Student: The target is a DUF3572 domain-containing protein from Hyphomicrobiales, or possibly one domain of it: MTKGPKNPQEVAEFVAIQALSFLASDPERLGLFLTESGIGPQTLRTAAADPKFLAGVLDFIVRDDATVKAFADASQLTPQAVANAREVLEPRWE

The starting binder is an antibody Fv: VH: QVQLVQSGAEVKKPGASVKVSCKASGYIFTLHSIHWVRQAPGQGLEWMGYIIPSSGDTKYNEKFRGKATMTSDTSASTAYMELSSLRSDDTAVYYCARLEIIFLAFLYWGQGTTVTVSS VL: DIVMTQSPSTLSASVGDRVTITCKASQDISDSLAWYQQKPGKAPKLLISDGSTLLSGVPSRFSGSGSGTEFTLTISSLQPDDFATYFCQQYLRLPYTFGQGTKLEIK

Backbone model:
């Protein structure tokens, strides 16, 4: 992982890490995400290095407009930038 | 680098209130909660609660509900905790702290603010 | 609330000694346990997370073990800088709770 984003993948991973920080800032919201994902808190550190997990974080964020808006506001991103990052991490076609 | 710098020591009389500040730097303030932890003289650590700066939402340890009020000013990257109706047993060092998300433990701490309540 | 109980409350030891501090949780907390070191007048310093994960920059003489309800912090060869108070903390459930502390003193 290079320091600072250089390409679309690195930018998307950076956005997803910010989203994880956003979820972790509210332990109750983090708990809901972990329960739905089937991941315990003790595995979070290992999972945060996995692009599939990071895509799942963004999936959880983008499901509902209020959450996307809250995260975008907190991170000073646009909702479109959040959605674009999700698509970069795990495109839905081959 | 992440830093949390707290306001200076306070001496108060019973019945007064005090507002402790915690200025954050080195990270995006609105992406992380700020927690407050107290330590009475010669005692252990007690978690008091947290504030989520992006929403203003708070969660309090029930022991401190009604005693502590946590707020933040996102434009100043500063969290505050106000203690009301001070009593002598509120004498303690009060810390602000932030989790490191990959450890989910308190990696970053302010230097502490000593609040002394005496008649 | 999850009660964290440390033993011993005070431990006297000499430089070079191997010391062990125990922390017991009142219910299963899996690996959601941290250890902190605190010196007088200073904020706590995170040493170990997840029961056994040593933070970067923490001397390798510190180690943590345990899972579930019983955890230990071990210092393999005590150094002068290690005389301090040590706290365990669970972070599985709110409210987060700390052990009462173990003061490690020079003998």
């Amino acid at each position: 992982m290079t320091k600072g984003p250089k390409n679309p993948q690195e930018v998307a991973e950076f956005v997803a890490i910010q989203a994880l920080s956003f979820l972790a800032s509210d332990p109750e919201r983090l708990g809901l995400f972990l329960t739905e994902s089937g991941i315990g808190p003790q595995t979070l550190r290992t999972a945060a290095a996995d692009p599939k997990f990071l895509a799942g974080v963004l999936d959880f964020i983008v499901r509902d407009d209020a959450t996307v808006k809250a995260f975008a506001d907190a991170s000073q991103l646009t909702p479109q930038a959040v959605a674009n990052a999700r698509e970069v991490l795990e495109p839905r076609w081959e | 680098q992440v830093q949390l710098v707290q306001s200076g020591a306070e001496v108060k009389k019973p019945g007064a209130s005090v507002k402790v500040s915690c200025k954050a730097s080195g990270y995006i303030f609105t992406l992380h909660s700020i927690h407050w932890v107290r330590q009475a003289p010669g005692q252990g650590l007690e978690w008091m609660g947290y504030i989520i700066p992006s929403s203003g939402d708070t969660k309090y340890n029930e022991k401190f509900r009604g005693k502590a009020t946590m707020t933040s000013d996102t434009s100043a990257s500063t969290a505050y905790m106000e203690l009301s109706s001070l009593r002598s047993d509120d004498t303690a060092v009060y810390y602000c702290a932030r989790l490191e998300i990959i450890f989910l433990a308190f990696l970053y701490w302010g230097q502490g603010t000593t609040v002394t309540v005496s008649s | 609330d999850i009660v964290m109980t440390q033993s011993p409350s005070t431990l006297s030891a000499s430089v070079g000694d191997r010391v062990t501090i125990t922390c017991k949780a009142s219910q299963d907390i899996s690996d959601s346990l941290a250890w902190y070191q605190q010196k007088p007048g200073k904020a706590p310093k995170l040493l170990i997370s997840d029961g056994s994960t040593l933070l970067s920059g923490v001397p390798s003489r510190f180690s943590g073990s345990g899972s579930g309800t019983e955890f230990t912090l071990t210092i393999s060869s005590l150094q002068p800088d290690d005389f301090a108070t040590y706290f365990c903390q669970q972070y599985l459930r709110l409210p987060y709770t700390f052990g009462q502390g173990t003061k490690l003193e020079i003998k």

With residues numbered sequentially along each chain, how do its heavy chain (HC) and light chain (LC) sit on the target?

Tutor: Every structure and outcome here is a computed prediction, and none is confirmed by experiment. The site is mostly helical. CDR-H1 meets target Q18, S25, F71, A74 and S75, while CDR-H2 lies along target S25 to E28. A hydrophobic stretch of CDR-H3 covers target L20, A24, P41, L44 and R45, and the LC reaches target Q42 and R45.

Student: The first step is HC I102L, in CDR-H3, where the isoleucine rests against target R45. What happens?

Tutor: It outperforms the start in silico and becomes the best design so far. Leucine keeps that contact and adds a hydrogen bond from its own backbone to R45. Moving the side chain's branch away from the main chain may let the loop settle more favorably.

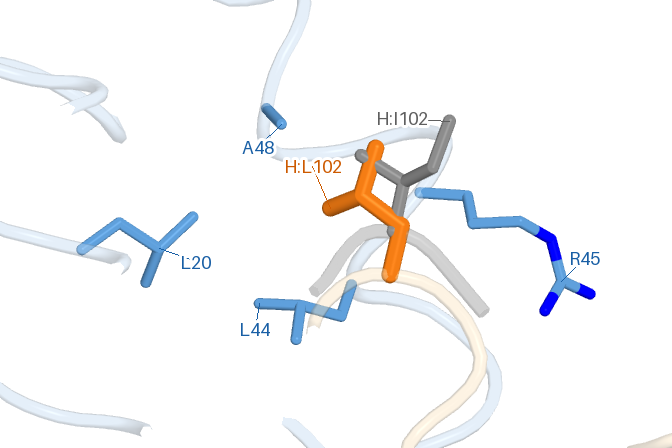
HC I102L with target L20, L44, R45 and A48, showing the old side chain in gray, the new in orange and target residues in blue. Each close-up shows one of several predicted models, with close polar atoms joined by dashes; some don't hold up in repeat predictions, and the text doesn't count them.

Student: Building on that, what about HC L104F? This CDR-H3 leucine touches target P41.

Tutor: The substitution is expected to hurt, so leucine stays. The predicted complex becomes too uncertain to read contacts from. Perhaps an aromatic ring fits poorly in a space that suits leucine.

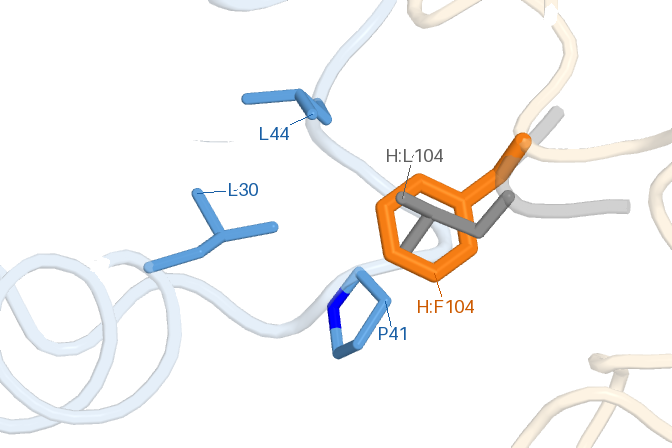
HC L104F with target L30, P41 and L44.

Student: In CDR-H2, HC Y50 lies against target P27. How does HC Y50E fare?

Tutor: It underperforms by a wide margin in silico, with no reliable placement of the binder. Aromatic rings stack well on proline, and glutamate probably forfeits that while bringing negative charge near target D26 and E28.

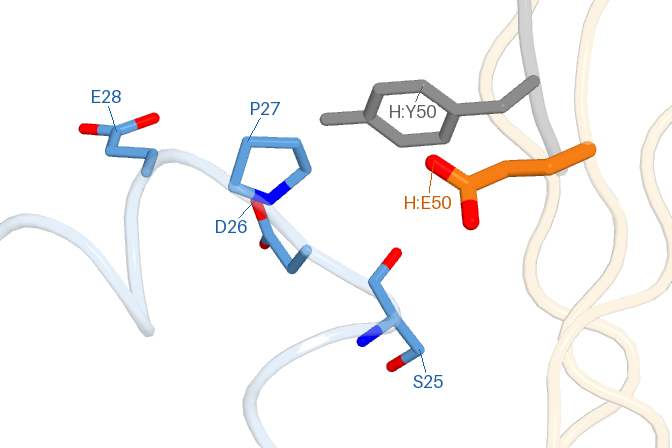
HC Y50E with target S25, D26, P27 and E28.

Student: HC L102 contacts target R45 and hydrogen-bonds to it through its backbone. What does HC L102Q do?

Tutor: It is expected to hurt badly, and the binding arrangement becomes uncertain. Glutamine has the same backbone, so the side chain seems to matter, likely as a nonpolar partner for the arginine's hydrocarbon stem.

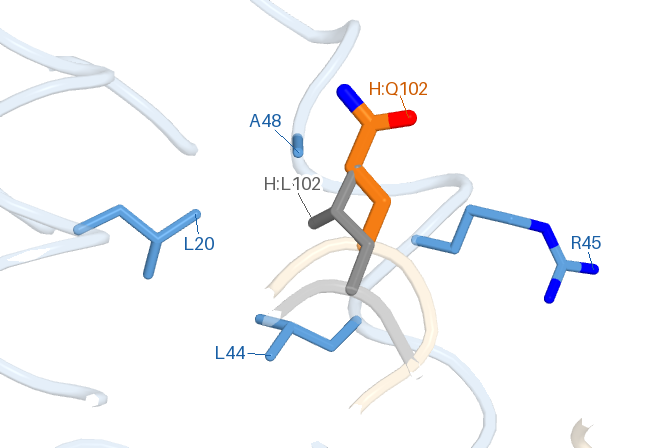
HC L102Q with target L20, L44, R45 and A48.

Student: And LC D31S, in CDR-L1? In the best design so far, that aspartate has no consistent contact with the target.

Tutor: The prediction is about level, and aspartate stays. Serine finds no lasting partner either, which suggests the charge contributes little here.

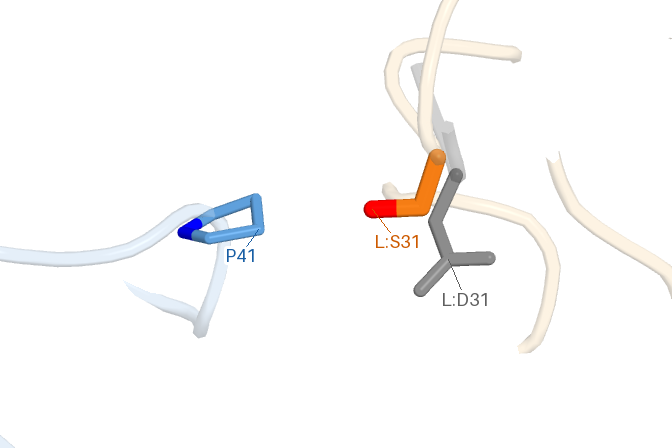
LC D31S with target P41.

Student: HC T30, in CDR-H1, touches target A74 and hydrogen-bonds to its backbone. What comes of HC T30I?

Tutor: It underperforms heavily in silico, leaving no trustworthy view of its contacts. Isoleucine replaces the hydroxyl with a bulkier nonpolar group, but this step alone cannot separate a lost hydrogen bond from an awkward shape.

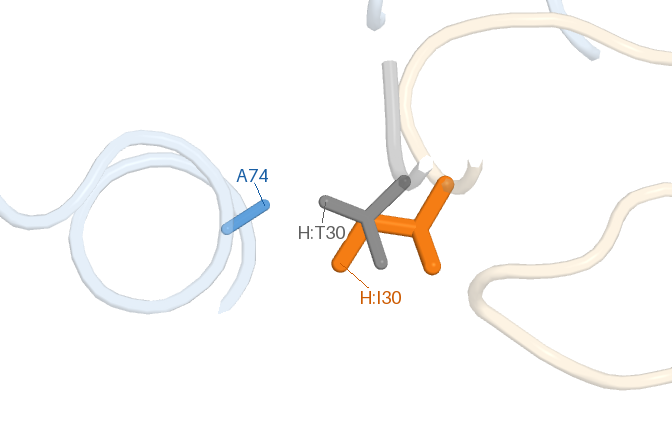
HC T30I with target A74.

Student: In the same loop, HC S33 sits against target S25 and hydrogen-bonds to its backbone. What about HC S33Q?

Tutor: This is expected to hurt a great deal, and the binder's position is no longer well defined. The chains approach closely here, so glutamine may simply be too long.

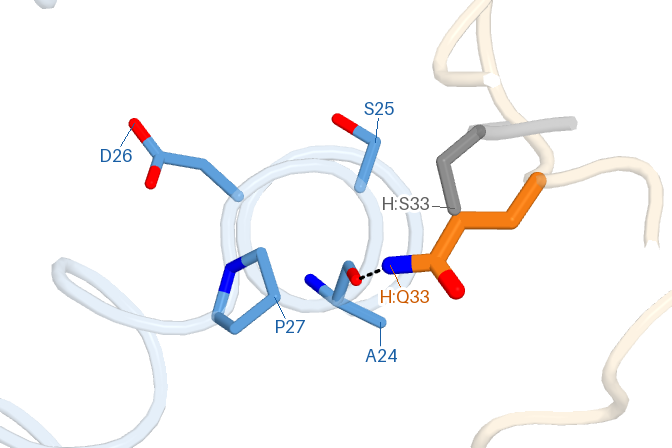
HC S33Q with target A24, S25, D26 and P27.

Student: HC T30L again replaces the threonine that touches and hydrogen-bonds to target A74. How does it compare?

Tutor: It roughly matches the best design so far in silico, and threonine is retained. Leucine still touches A74 without the hydrogen bond, so that bond looks dispensable. Isoleucine's trouble is more plausibly its extra bulk on a branch right beside the backbone.

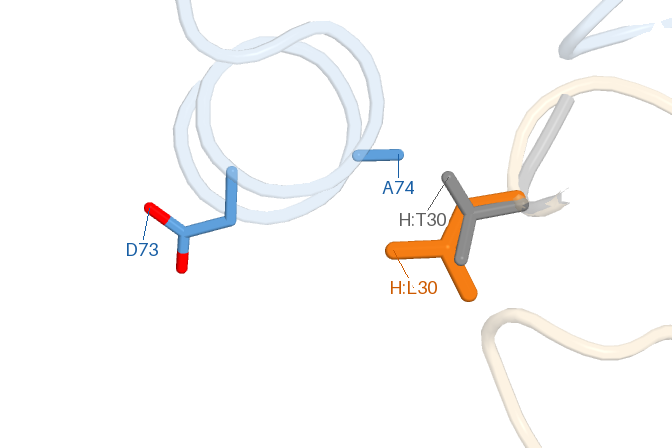
HC T30L with target D73 and A74.

Student: HC I28, also in CDR-H1, only grazes target Q18 and A74. What is the effect of HC I28H?

Tutor: Histidine underperforms in silico. It brushes target Q18 and S75, and such faint contacts don't explain the loss.

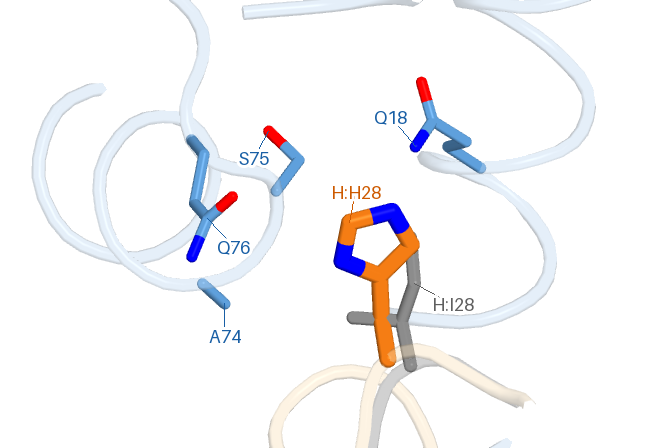
HC I28H with target Q18, A74, S75 and Q76.

Student: HC K59, in CDR-H2, forms a salt bridge with target E28. What happens with HC K59N?

Tutor: It is expected to make little difference, so lysine remains. Asparagine loses the bridge and makes no stable contact in its place. Salt bridges can be worth little when water competes for both charges, which may apply here.

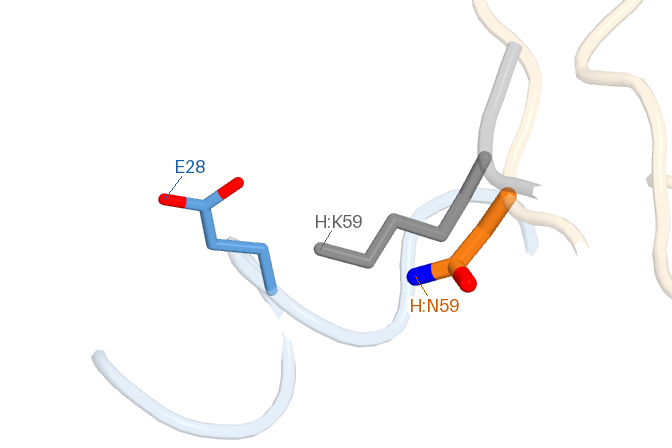
HC K59N with target E28.

Student: Another salt bridge joins LC D50, in CDR-L2, to target R45. What about LC D50Y?

Tutor: The two come out about even in silico, and aspartate stays. Tyrosine hydrogen-bonds to the backbone of target P41 and lies across P41, Q42 and R45. Those contacts may offset the lost charge pairing.

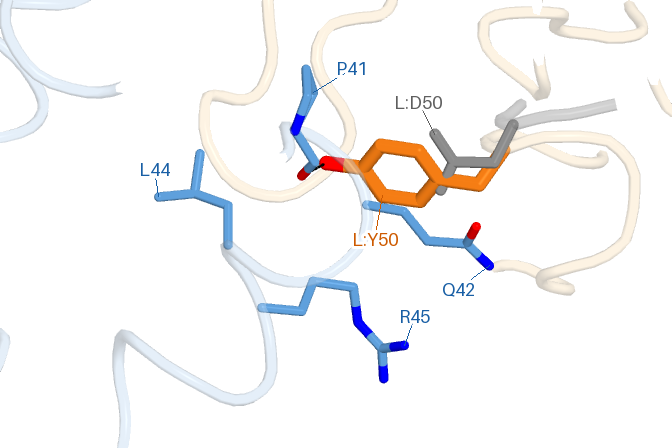
LC D50Y with target P41, Q42, L44 and R45.

Student: HC I52, in CDR-H2, leans on target D26. How does HC I52S do?

Tutor: It is expected to hurt, and the complex is not predicted with confidence. Although its target neighbor is charged, isoleucine probably supplies a close-fitting surface that serine is too small to offer.

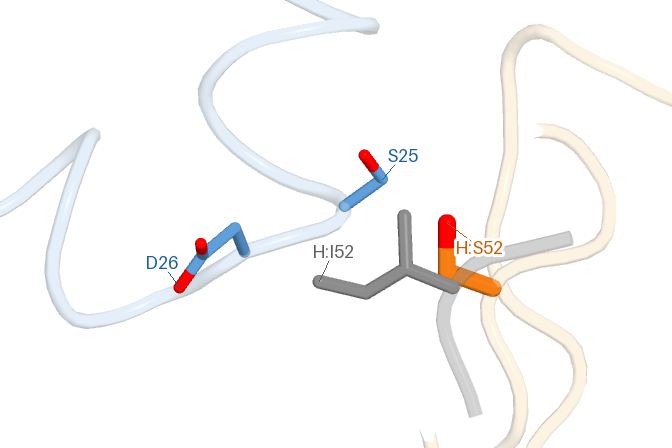
HC I52S with target S25 and D26.

Student: HC L31, in CDR-H1, nestles among target Q18, F22, F71, A74 and S75. What does HC L31I change?

Tutor: The isomer underperforms in silico. It keeps Q18, A74 and S75 but loses F22 and F71. Leucine branches farther out, which apparently lets it reach those aromatic rings.

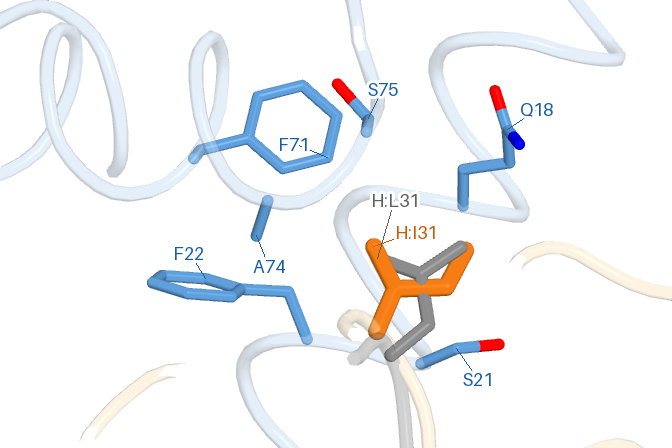
HC L31I with target Q18, S21, F22, F71, A74 and S75.

Student: Returning to the isoleucine against target D26, what about HC I52H?

Tutor: In silico it underperforms severely, with no dependable docking arrangement. A polar ring may fit this spot badly. Taken with serine, it suggests a preference for a medium-sized aliphatic side chain.

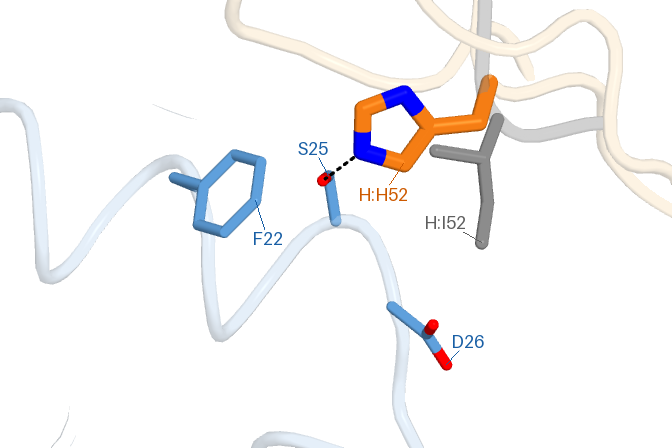
HC I52H with target F22, S25 and D26.

Student: And HC L104I, at the CDR-H3 leucine touching target P41?

Tutor: That substitution is expected to hurt. Isoleucine touches both P41 and target L44, so the contacts offer no clear explanation. Since phenylalanine also loses ground, leucine's particular shape may count for more than hydrophobicity alone.

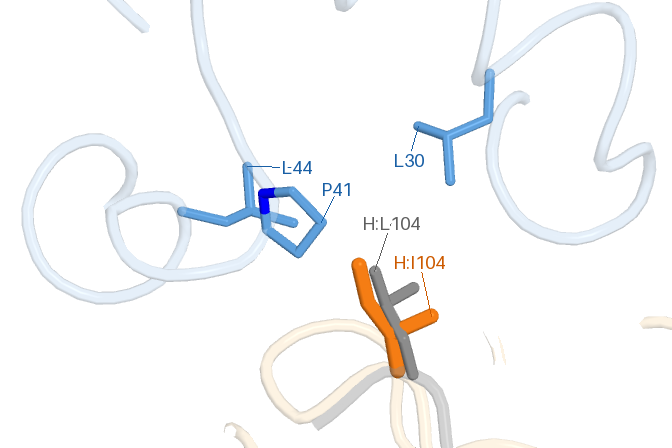
HC L104I with target L30, P41 and L44.

Student: HC S33G replaces the CDR-H1 serine that contacts target S25 and hydrogen-bonds to its backbone. What is the result?

Tutor: It outperforms by a large margin in silico and joins HC I102L in the best design so far. Glycine only skims S25, but HC Y50 gains a hydrogen bond to target D26, and LC L94 now meets target E28. Removing the side chain may let neighboring loops seat better, which would also fit the poor showing of the larger glutamine.

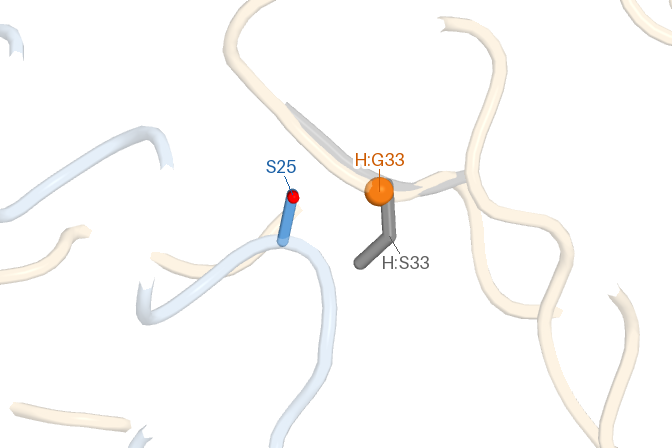
HC S33G with target S25.

Student: In this new design, LC D31 in CDR-L1 has a glancing contact with target Q42. What about LC D31Y?

Tutor: It is expected neither to help nor to hurt, and is not carried forward. Tyrosine makes fuller contact with Q42, but with serine also neutral, this position seems to be a tolerant edge of the interface.

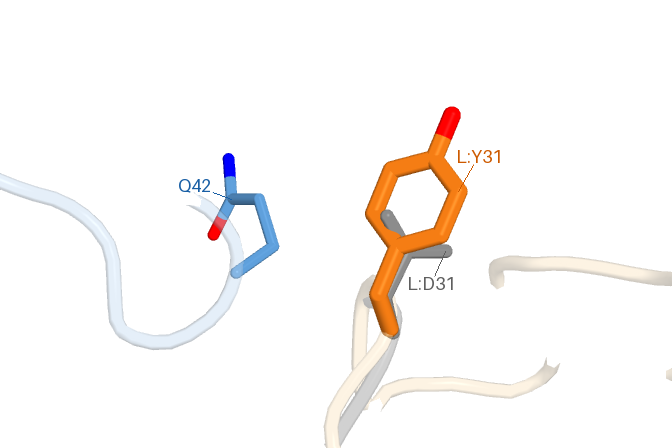
LC D31Y with target Q42.

Student: HC T58, in CDR-H2, makes no regular contact with the target. How does HC T58A fare?

Tutor: It is expected to help, and is kept. Alanine doesn't engage the target either, but the adjacent HC K59 gains a salt bridge with target D26. The benefit is probably indirect, perhaps a shift that repositions the lysine.

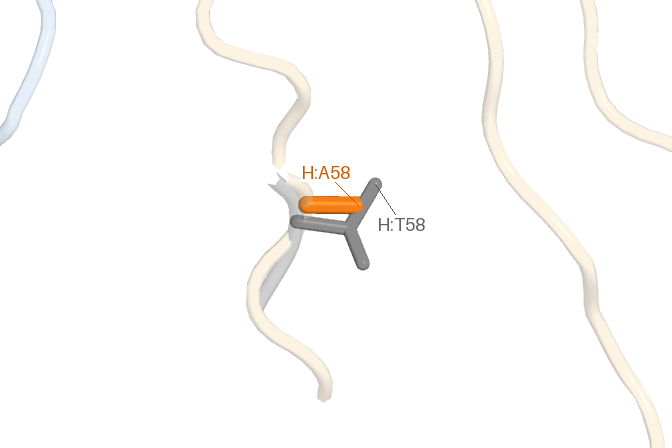
HC T58A, with no target residue near enough to be drawn.

Student: Which design is best overall?

Tutor: The one combining HC S33G, T58A and I102L, which far outperforms the start in silico and has a confidently predicted interface: VH: QVQLVQSGAEVKKPGASVKVSCKASGYIFTLHGIHWVRQAPGQGLEWMGYIIPSSGDAKYNEKFRGKATMTSDTSASTAYMELSSLRSDDTAVYYCARLEILFLAFLYWGQGTTVTVSS VL: DIVMTQSPSTLSASVGDRVTITCKASQDISDSLAWYQQKPGKAPKLLISDGSTLLSGVPSRFSGSGSGTEFTLTISSLQPDDFATYFCQQYLRLPYTFGQGTKLEIK

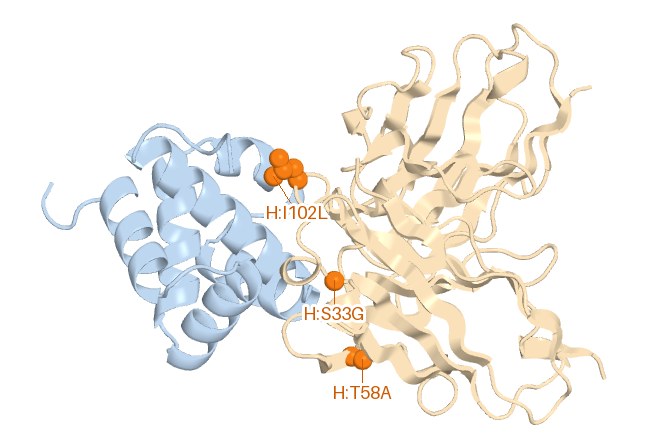
The whole final complex, with the target in pale blue, the binder in pale orange and the side chains that differ from the start as orange spheres.

Student: So what does this target want from a binder?

Tutor: The predictions favor closely fitting nonpolar side chains: leucine at HC 31 reaching target F22 and F71, leucine at HC 102 against target R45, and leucine at HC 104 beside target L30, P41 and L44. Along target S25 to E28, they favor tyrosine at HC 50 and isoleucine at HC 52, with glycine at HC 33 and alanine at HC 58 apparently helping their neighbors engage. HC I101 and F103 and LC T53, L94 and Y96 also line the interface, though no substitution tests them.

Charge pairs look more negotiable. Lysine at HC 59 and aspartate at LC 50 complement the target, yet each is replaceable at little predicted cost, at least before HC S33G and T58A. LC 31 is tolerant, and HC 30 accepts threonine or leucine.

The predictions disfavor glutamine at HC 33 or 102, glutamate at HC 50, serine or histidine at HC 52, histidine at HC 28 and phenylalanine at HC 104. They also argue against treating isoleucine and leucine as interchangeable, since leucine fares better at HC 30, 31, 102 and 104.